# Reshaping a nanobody against a PemK/MazF toxin

Our target is a PemK/MazF family toxin from Actinomycetota, part of a type II toxin-antitoxin system. The site we are looking at combines a helical face near its C-terminus with neighboring loop and strand residues.

Here is the target: MNRGDVYSIILPQNAGHEISGKRFAVILQSDAFLPRSVVIIAPTSQSARPIVLRPQIEIGGDITRVVLDQVRAVSIDRLKDHIGTIEVHEQWAIDDAIRALFGLN

And here is the starting nanobody: QVQLVESGGGLVQPGGSLRLSCAASGFTVRLNPMYWVRQAPGKGPEWLSHMGPLSGRTKYTDSVKGRFTISRDNAKNTLYLQMNSLKPDDTAVYYCVATIVTETIRYYWGQGTQVTVSS

Predicted complex (target, then binder):
Amino acid sequence: MNRGDVYSIILPQNAGHEISGKRFAVILQSDAFLPRSVVIIAPTSQSARPIVLRPQIEIGGDITRVVLDQVRAVSIDRLKDHIGTIEVHEQWAIDDAIRALFGLN
Amino acid sequence: QVQLVESGGGLVQPGGSLRLSCAASGFTVRLNPMYWVRQAPGKGPEWLSHMGPLSGRTKYTDSVKGRFTISRDNAKNTLYLQMNSLKPDDTAVYYCVATIVTETIRYYWGQGTQVTVSS
């Protein structure tokens, strides 16, 4: 498991607008802090509104968005199948969005 | 209409330098992610460098780090790639690429400019 890996995940149902159910997850945690029992991920959504915090990636030929405004920590047991790894330019876009999310220059 | 127009390519000897320009119209360079991508004959695209929106944080692939410098002039709405210590392996068509953060998923590509490094 490495930063930028994509896994399938089942997210819990919530009363709010949080992403739930069967999704993909991008590992955001630095390789220096992997593996762990709890990992930091961002879910993906094809229907997510296109904003700077939701960079585009491609999974299995399908375009989706990494919803960084819903980053969360999950148990490693929720990560099911390894789907693939994002490309370097996708990682660059995600890095910019993380900085913007947290107000870091 | 979104346009990206690259210029500054040409023939150069190994060890030489070139500066590529990408004049952008229809969007604001400062507000959107910008990239340089090259494609050598018979190879897939190689994403070389990135200019992030707003702060303009830069990233480079290892093959060009230390030799190439991405920059922008926000007043001219123009992206640049300074290429130093050029090698024959740098021979490719170079593209300016952008995504517009407020649009449905698209990459906009320029027409490309040829760079040939030959002894």
């Amino acid at each position: 498991m490495n930063r930028g890996d994509v896994y399938s995940i089942i997210l819990p149902q919530n009363a709010g607008h949080e992403i739930s159910g069967k999704r993909f997850a991008v590992i955001l945690q630095s390789d220096a802090f992997l593996p762990r029992s709890v990992v930091i991920i961002a879910p993906t959504s094809q229907s997510a509104r296109p904003i700077v915090l939701r960079p585009q990636i491609e999974i299995g030929g399908d375009i989706t968005r990494v919803v960084l405004d819903q980053v969360r920590a999950v148990s490693i047991d929720r990560l099911k199948d390894h789907i693939g790894t994002i490309e370097v330019h996708e990682q660059w876009a995600i890095d910019d969005a993380i900085r913007a999310l947290f107000g870091l220059n | 209409q979104v346009q990206l127009v690259e210029s500054g390519g040409g023939l150069v000897q190994p060890g030489g330098s070139l500066r590529l320009s990408c004049a952008a119209s229809g969007f604001t360079v400062r507000l959107n992610p910008m990239y340089w991508v090259r494609q050598a004959p018979g190879k897939g695209p190689e994403w070389l460098s990135h200019m992030g929106p707003l702060s303009g944080r830069t990233k480079y692939t290892d093959s060009v780090k230390g030799r190439f410098t991405i920059s922008r002039d926000n007043a001219k709405n123009t992206l640049y790639l300074q290429m130093n210590s050029l090698k024959p392996d740098d021979t490719a068509v170079y593209y300016c690429v952008a995504t517009i953060v407020t649009e449905t998923i698209r990459y906009y590509w320029g027409q490309g400019t040829q760079v040939t490094v030959s002894s």

Every structure here, and every gain, loss or tie, is computed rather than measured. Numbering is sequential along each chain, with no antibody scheme.

At the start, the binder's Tyr35, His50 and Lys59 rest against the target's Trp92, and framework Trp47 meets target His89. In CDR2, His50 and Pro53 touch target Asp96, His50 with a hydrogen bond, while Arg57 lies against target Arg99. CDR3 reaches target Val52 through Val101, and target Gln56 and Arg65 through Ile105.

All substitutions are in the binder, and each mutant is built on and compared with the best design so far, the incumbent.

## Asn32 to Tyr, Glu103 to Asp

Here's the deal with this mutant: it is predicted to bind about the same, so the incumbent stays. Position 32, in CDR1, makes no lasting contact either way. In CDR3, Glu103 grazes target Pro50 and Arg65, and the shorter Asp only Pro50. Binder Tyr107 gains target His89 while Val101 loses target Val52, perhaps an even trade.

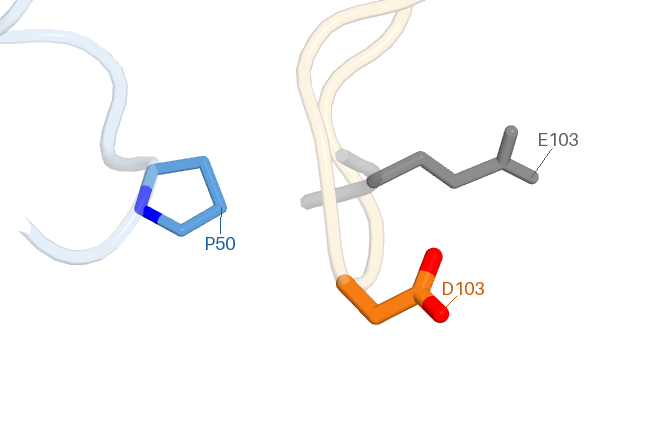
Glu103 to Asp near Pro50, with the old side chain gray, the new one orange and target residues blue. Here and below, any dashes link polar atoms that lie close in one sampled model; only those that persist from model to model count as bonds in the text.

## Arg57 to Phe, Thr102 to Asp

These substitutions make predicted binding essentially no different, and we keep neither. Phe57 lies against target Arg99 as Arg57 did, without the like charge, yet that relief brings no evident reward. Position 102, in CDR3, has no steady contact before or after.

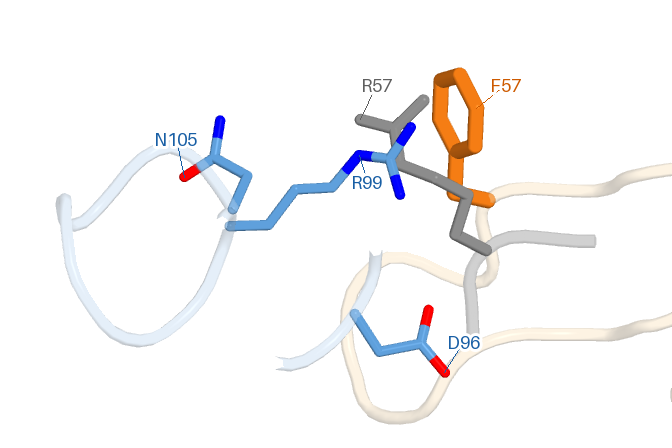
Arg57 to Phe, with target Asp96, Arg99 and Asn105.

## Asn32 to Tyr, Arg57 to Phe

Predicted affinity for this combination is about unaltered, and the incumbent stands. Tyr32 again finds no partner, Phe57 keeps target Arg99, and Val101 loses target Val52. The paired positive charges seem to be no great handicap.

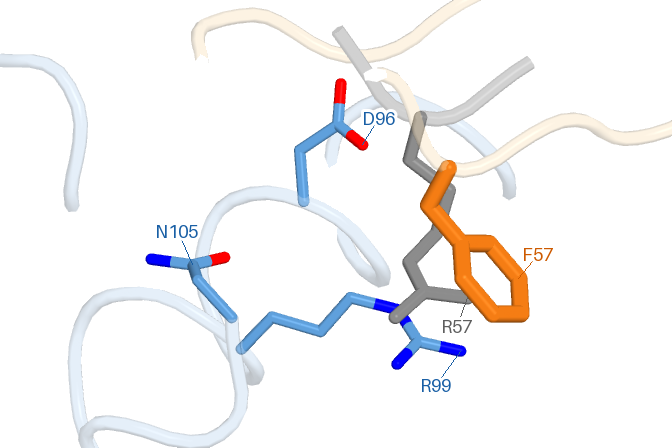
Arg57 to Phe beside target Asp96, Arg99 and Asn105.

## Lys59 to Phe, Val101 to Tyr

This pair is expected to weaken binding, so we drop it. Lys59 was against target Trp92, and Val101 against target Val52. The mutant has no reliable pose, so although the aromatic rings may be too bulky, we cannot blame either one.

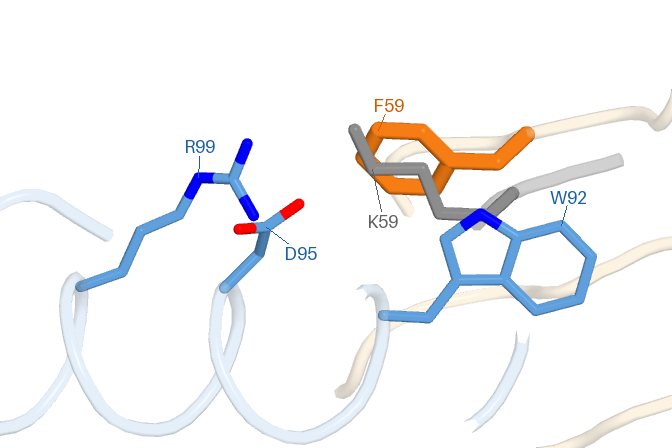
Lys59 to Phe, with target Trp92, Asp95 and Arg99.

## Pro53 to Ala, Leu54 to Phe

With these two CDR2 substitutions, modelled binding appears enhanced, and we have a new incumbent. Leu54 had no steady partner, but Phe54 settles against target Val52, Asp96, Ala97 and Ala100, a mostly nonpolar patch. Pro53 only leaned on target Asp96, whereas Ala53 has the backbone NH that proline lacks and hydrogen-bonds to it.

Binder Ser55 also bonds to Asp96, while His50 loses its bond. Val101 gains target Ile51, and Ile105 gains target Pro50. Either substitution, or both, could explain the gain.

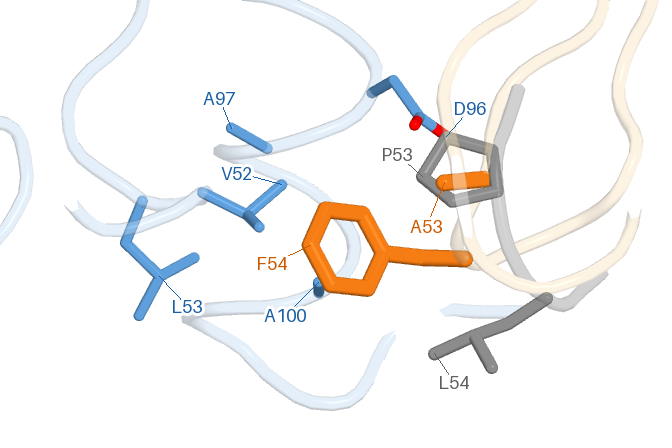
Leu54 to Phe and Pro53 to Ala, with target Val52, Leu53, Asp96, Ala97 and Ala100.

## Val101 to Ile, Ile105 to Ser

The story with this CDR3 mutant is that predicted binding is about the same, so it is not kept. Val101 touched target Pro50, Ile51 and Val52, but Ile101 keeps only Val52. Ser105 gives up target Pro50 for contact and a hydrogen bond with target Gln56, and Phe54 loses target Asp96 and Ala97. The polar gain may offset the lost packing.

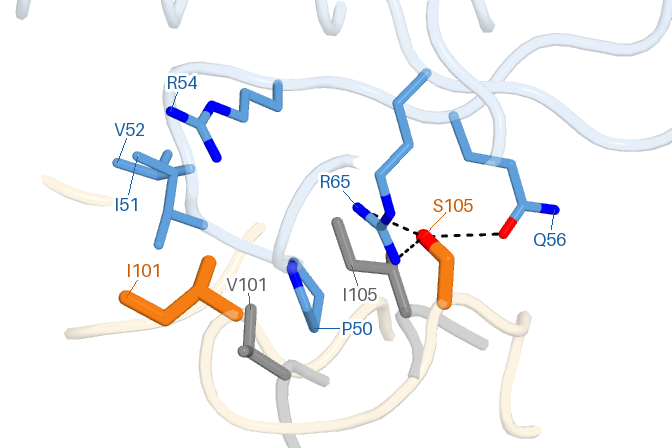
Ile105 to Ser and Val101 to Ile, with target Pro50, Ile51, Val52, Gln56 and Arg65.

## Tyr35 to Leu, Lys59 to Leu, Ile105 to Val

These three make predicted binding far weaker and are discarded. Tyr35, in CDR1, was against target His89 and Trp92, Lys59 against Trp92, and Ile105 against target Pro50. No dependable pose remains. Disturbing two partners of Trp92 at once is a plausible cause.

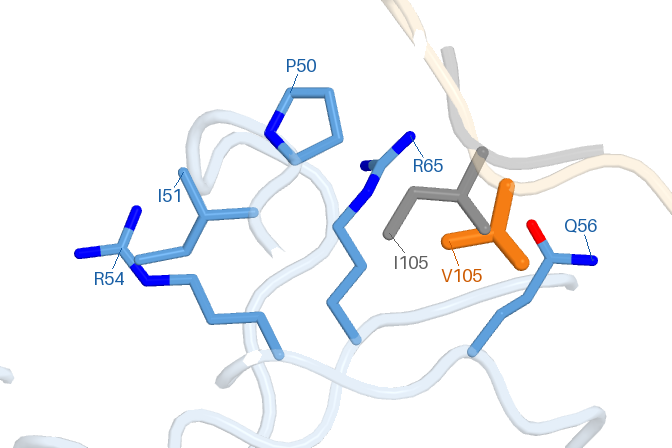
Ile105 to Val, with target Pro50, Ile51, Gln56 and Arg65.

## Ser55 to Gly, Arg106 to Ser

Predicted affinity for this pair is improved, and it becomes the incumbent. Gly55 gives up serine's hydrogen bond to target Asp96. In CDR3, Arg106 had no steady contact, and Ser106 just brushes target Gln56. Val101 loses target Ile51, and Ile105 loses target Pro50. These contacts don't explain the gain, though glycine may ease the CDR2 turn.

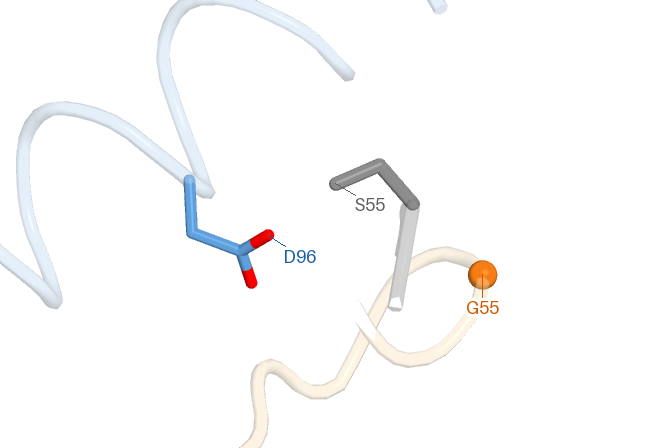
Ser55 to Gly beside target Asp96.

## Phe54 to Lys, Thr102 to Phe, Thr104 to Asp

This trio is expected to weaken binding, and we leave it behind. Lys54 loses all of phenylalanine's contacts, and Ala53 loses its bond to target Asp96. Phe102 loses a faint touch on target Pro50, while Asp104, like the threonine, only skims target Pro50 and Arg65. A charge probably suits the patch around target Val52 poorly.

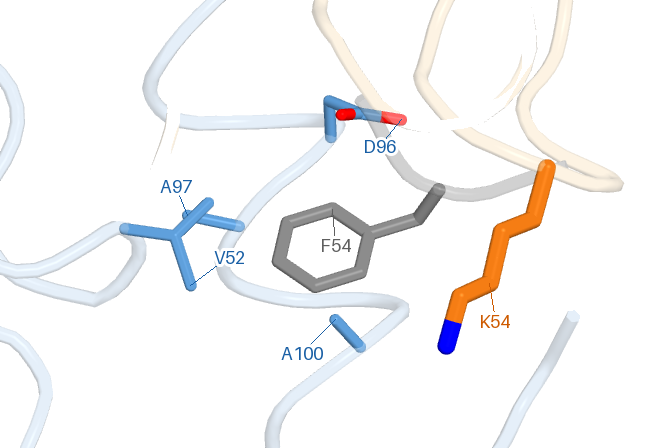
Phe54 to Lys, with target Val52, Asp96, Ala97 and Ala100.

## Gly52 to Val, Thr104 to Asp

With these substitutions, modelled binding appears greatly diminished, so the incumbent holds. Gly52, in CDR2, lightly touched target Asp96, and Thr104 skimmed target Pro50 and Arg65. Now no trustworthy pose emerges. Asp104 allowed a pose in the previous mutant, which points tentatively to crowding by Val52 in the binder.

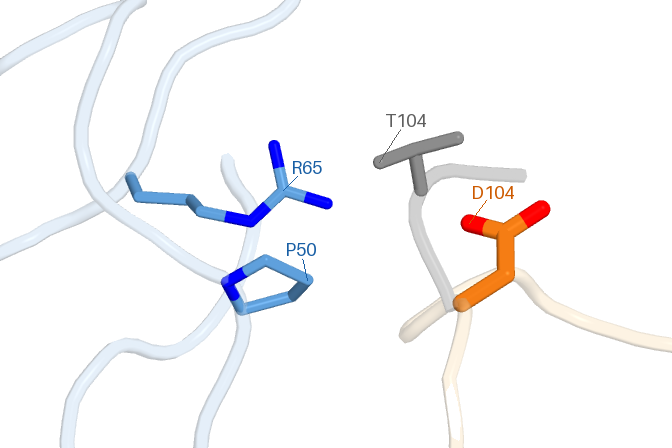
Thr104 to Asp, with target Pro50 and Arg65.

## Gly52 to Lys, Glu103 to Trp

Here's how this mutant comes out: it is predicted to bind far worse, and is dropped. Gly52 and Glu103 had only glancing contacts, with target Asp96 and with Pro50 and Arg65 respectively, yet the pose becomes uncertain. Binder position 52 may have no room for a side chain, though Trp103 could also contribute.

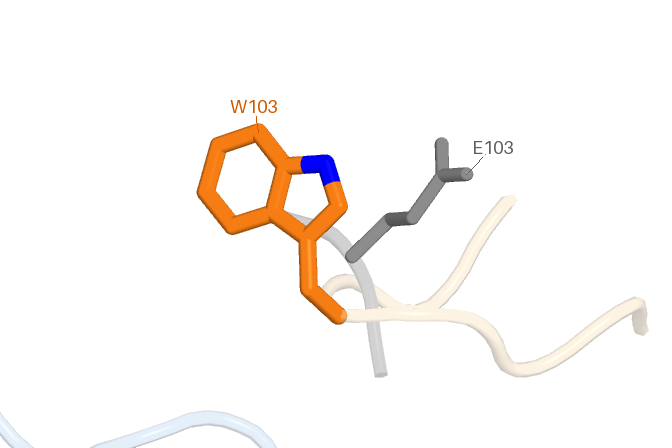
Glu103 to Trp, with no target residue close enough to draw.

## Ala53 to Lys, Arg57 to Tyr

These make predicted binding much weaker, and neither is kept. Lys53 retains the backbone bond to target Asp96. Tyr57 keeps target Arg99 and bonds to target Asp95, but loses arginine's bond to the backbone of target Asn105. Tyr35 loses target His89, His50 loses Asp96, and Phe54 loses target Val52. Since Phe57 was tolerated earlier, Lys53 may be what unsettles the fit.

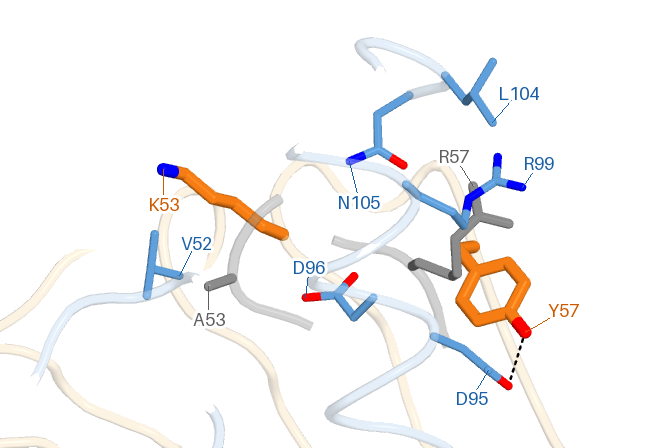
Arg57 to Tyr and Ala53 to Lys, with target Val52, Asp95, Asp96, Arg99 and Asn105.

## Arg57 to Lys, Tyr107 to Phe

Predicted affinity for this conservative pair is compromised, so the incumbent remains. Lys57 keeps target Arg99 but loses the bond to target Asn105, and Lys59 now brings its positive charge near Arg99. In CDR3, Phe107 brushes target Gln56 and His89 as tyrosine did, while Val101 trades target Val52 for Pro50. No single cause stands out.

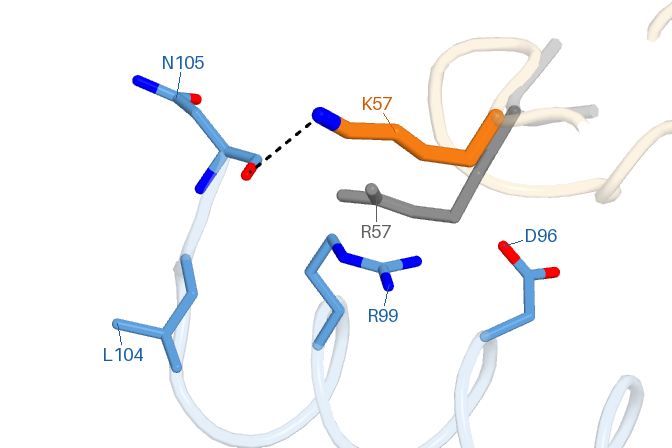
Arg57 to Lys, with target Asp96, Arg99, Leu104 and Asn105.

## Thr99 to Leu, Thr102 to Asp, Ile105 to Pro

These CDR3 substitutions are expected to improve binding, and all three enter the incumbent. Leu99 gains a light touch on target Ala93, and Asp102 grazes target Pro50 as threonine did. Ile105 only brushed target Gln56, but Pro105 rests against the nonpolar target Ile63.

New hydrogen bonds join Thr104 and the Val101 backbone to target Arg65, and Tyr35 to the backbone of target His89. Proline may hold the loop in a shape that presents its polar groups to Arg65.

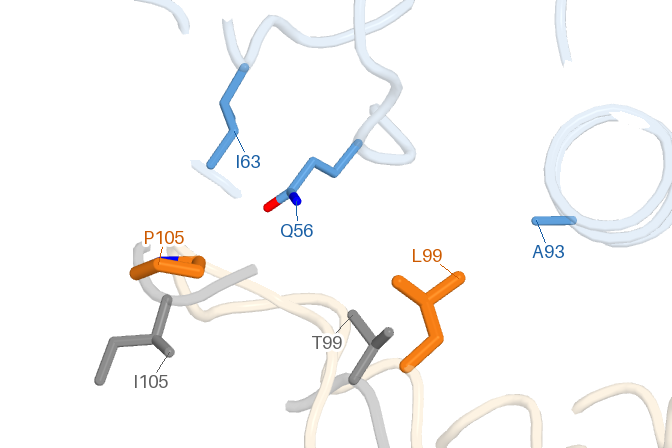
Ile105 to Pro and Thr99 to Leu, with target Gln56, Ile63 and Ala93.

## Phe54 to Leu, Pro105 to Ile

With these two reversions, modelled binding appears sharply diminished, and we keep the incumbent. Phe54 was by now only grazing target Val52, and Leu54 has no steady contact. Ile105 leaves target Ile63 to brush Gln56. Val101 regains target Ile51, but it and Thr104 lose their bonds to target Arg65. That supports a shaping role for proline without isolating it.

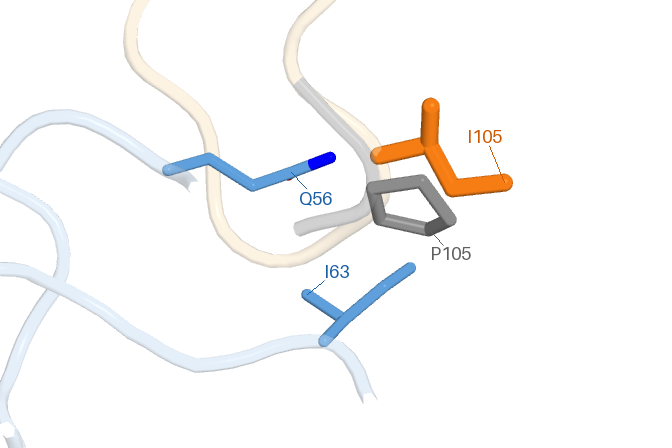
Pro105 to Ile, with target Gln56 and Ile63.

## Phe54 to Met, Tyr107 to Val

The deal with this mutant is that it is predicted to bind far worse, so it is not kept. The rings that grazed target Val52 and rested on target His89 are both gone, and no convincing pose remains. Either loss could matter.

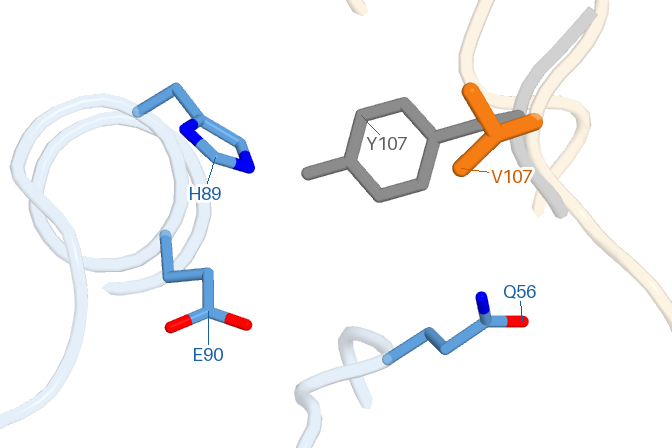
Tyr107 to Val, with target Gln56, His89 and Glu90.

## What this target wants

The best design carries Ala53, Phe54, Gly55, Leu99, Asp102, Pro105 and Ser106. It is predicted to bind far better than the start, with a confidently modelled interface.

Here is its sequence: QVQLVESGGGLVQPGGSLRLSCAASGFTVRLNPMYWVRQAPGKGPEWLSHMGAFGGRTKYTDSVKGRFTISRDNAKNTLYLQMNSLKPDDTAVYYCVALIVDETPSYYWGQGTQVTVSS

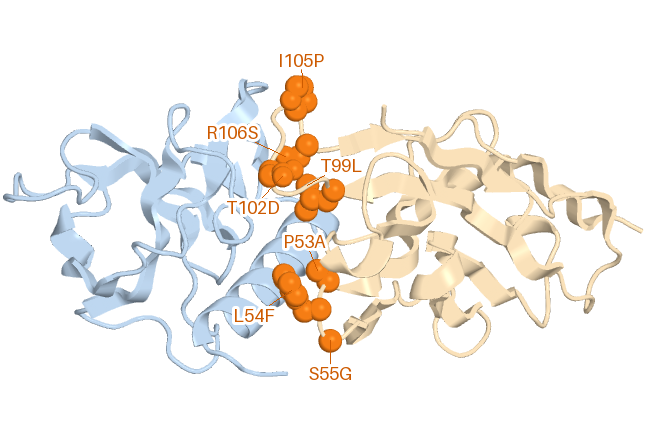
The whole complex, target pale blue and binder pale orange, with side chains changed from the start as orange spheres.

On the helical face, the predictions favor aromatic binder residues around target His89 and Trp92: Tyr35, Trp47, His50 and Tyr107, joined by the long chain of Lys59. Near target Asp96 they favor a compact CDR2, with Gly52, Gly55 and a small residue offering a backbone NH at 53. Phenylalanine is preferred at 54, though its contacts end up light, and Arg57 is acceptable beside target Arg99.

In CDR3, they favor Val101 against target Val52 and Pro105 against target Ile63, with small polar side chains nearby. Thr104, Ser106 and the backbones of Val101 and Glu103 all hydrogen-bond to target Arg65, and Ser106 also bonds to target Gln56.

Because the substitutions always come in groups, the warnings are inferences. The predictions discourage adding a side chain at binder position 52, putting lysine at 53 or 54, removing the rings at 35, 54 or 107, and replacing Lys59 or Pro105.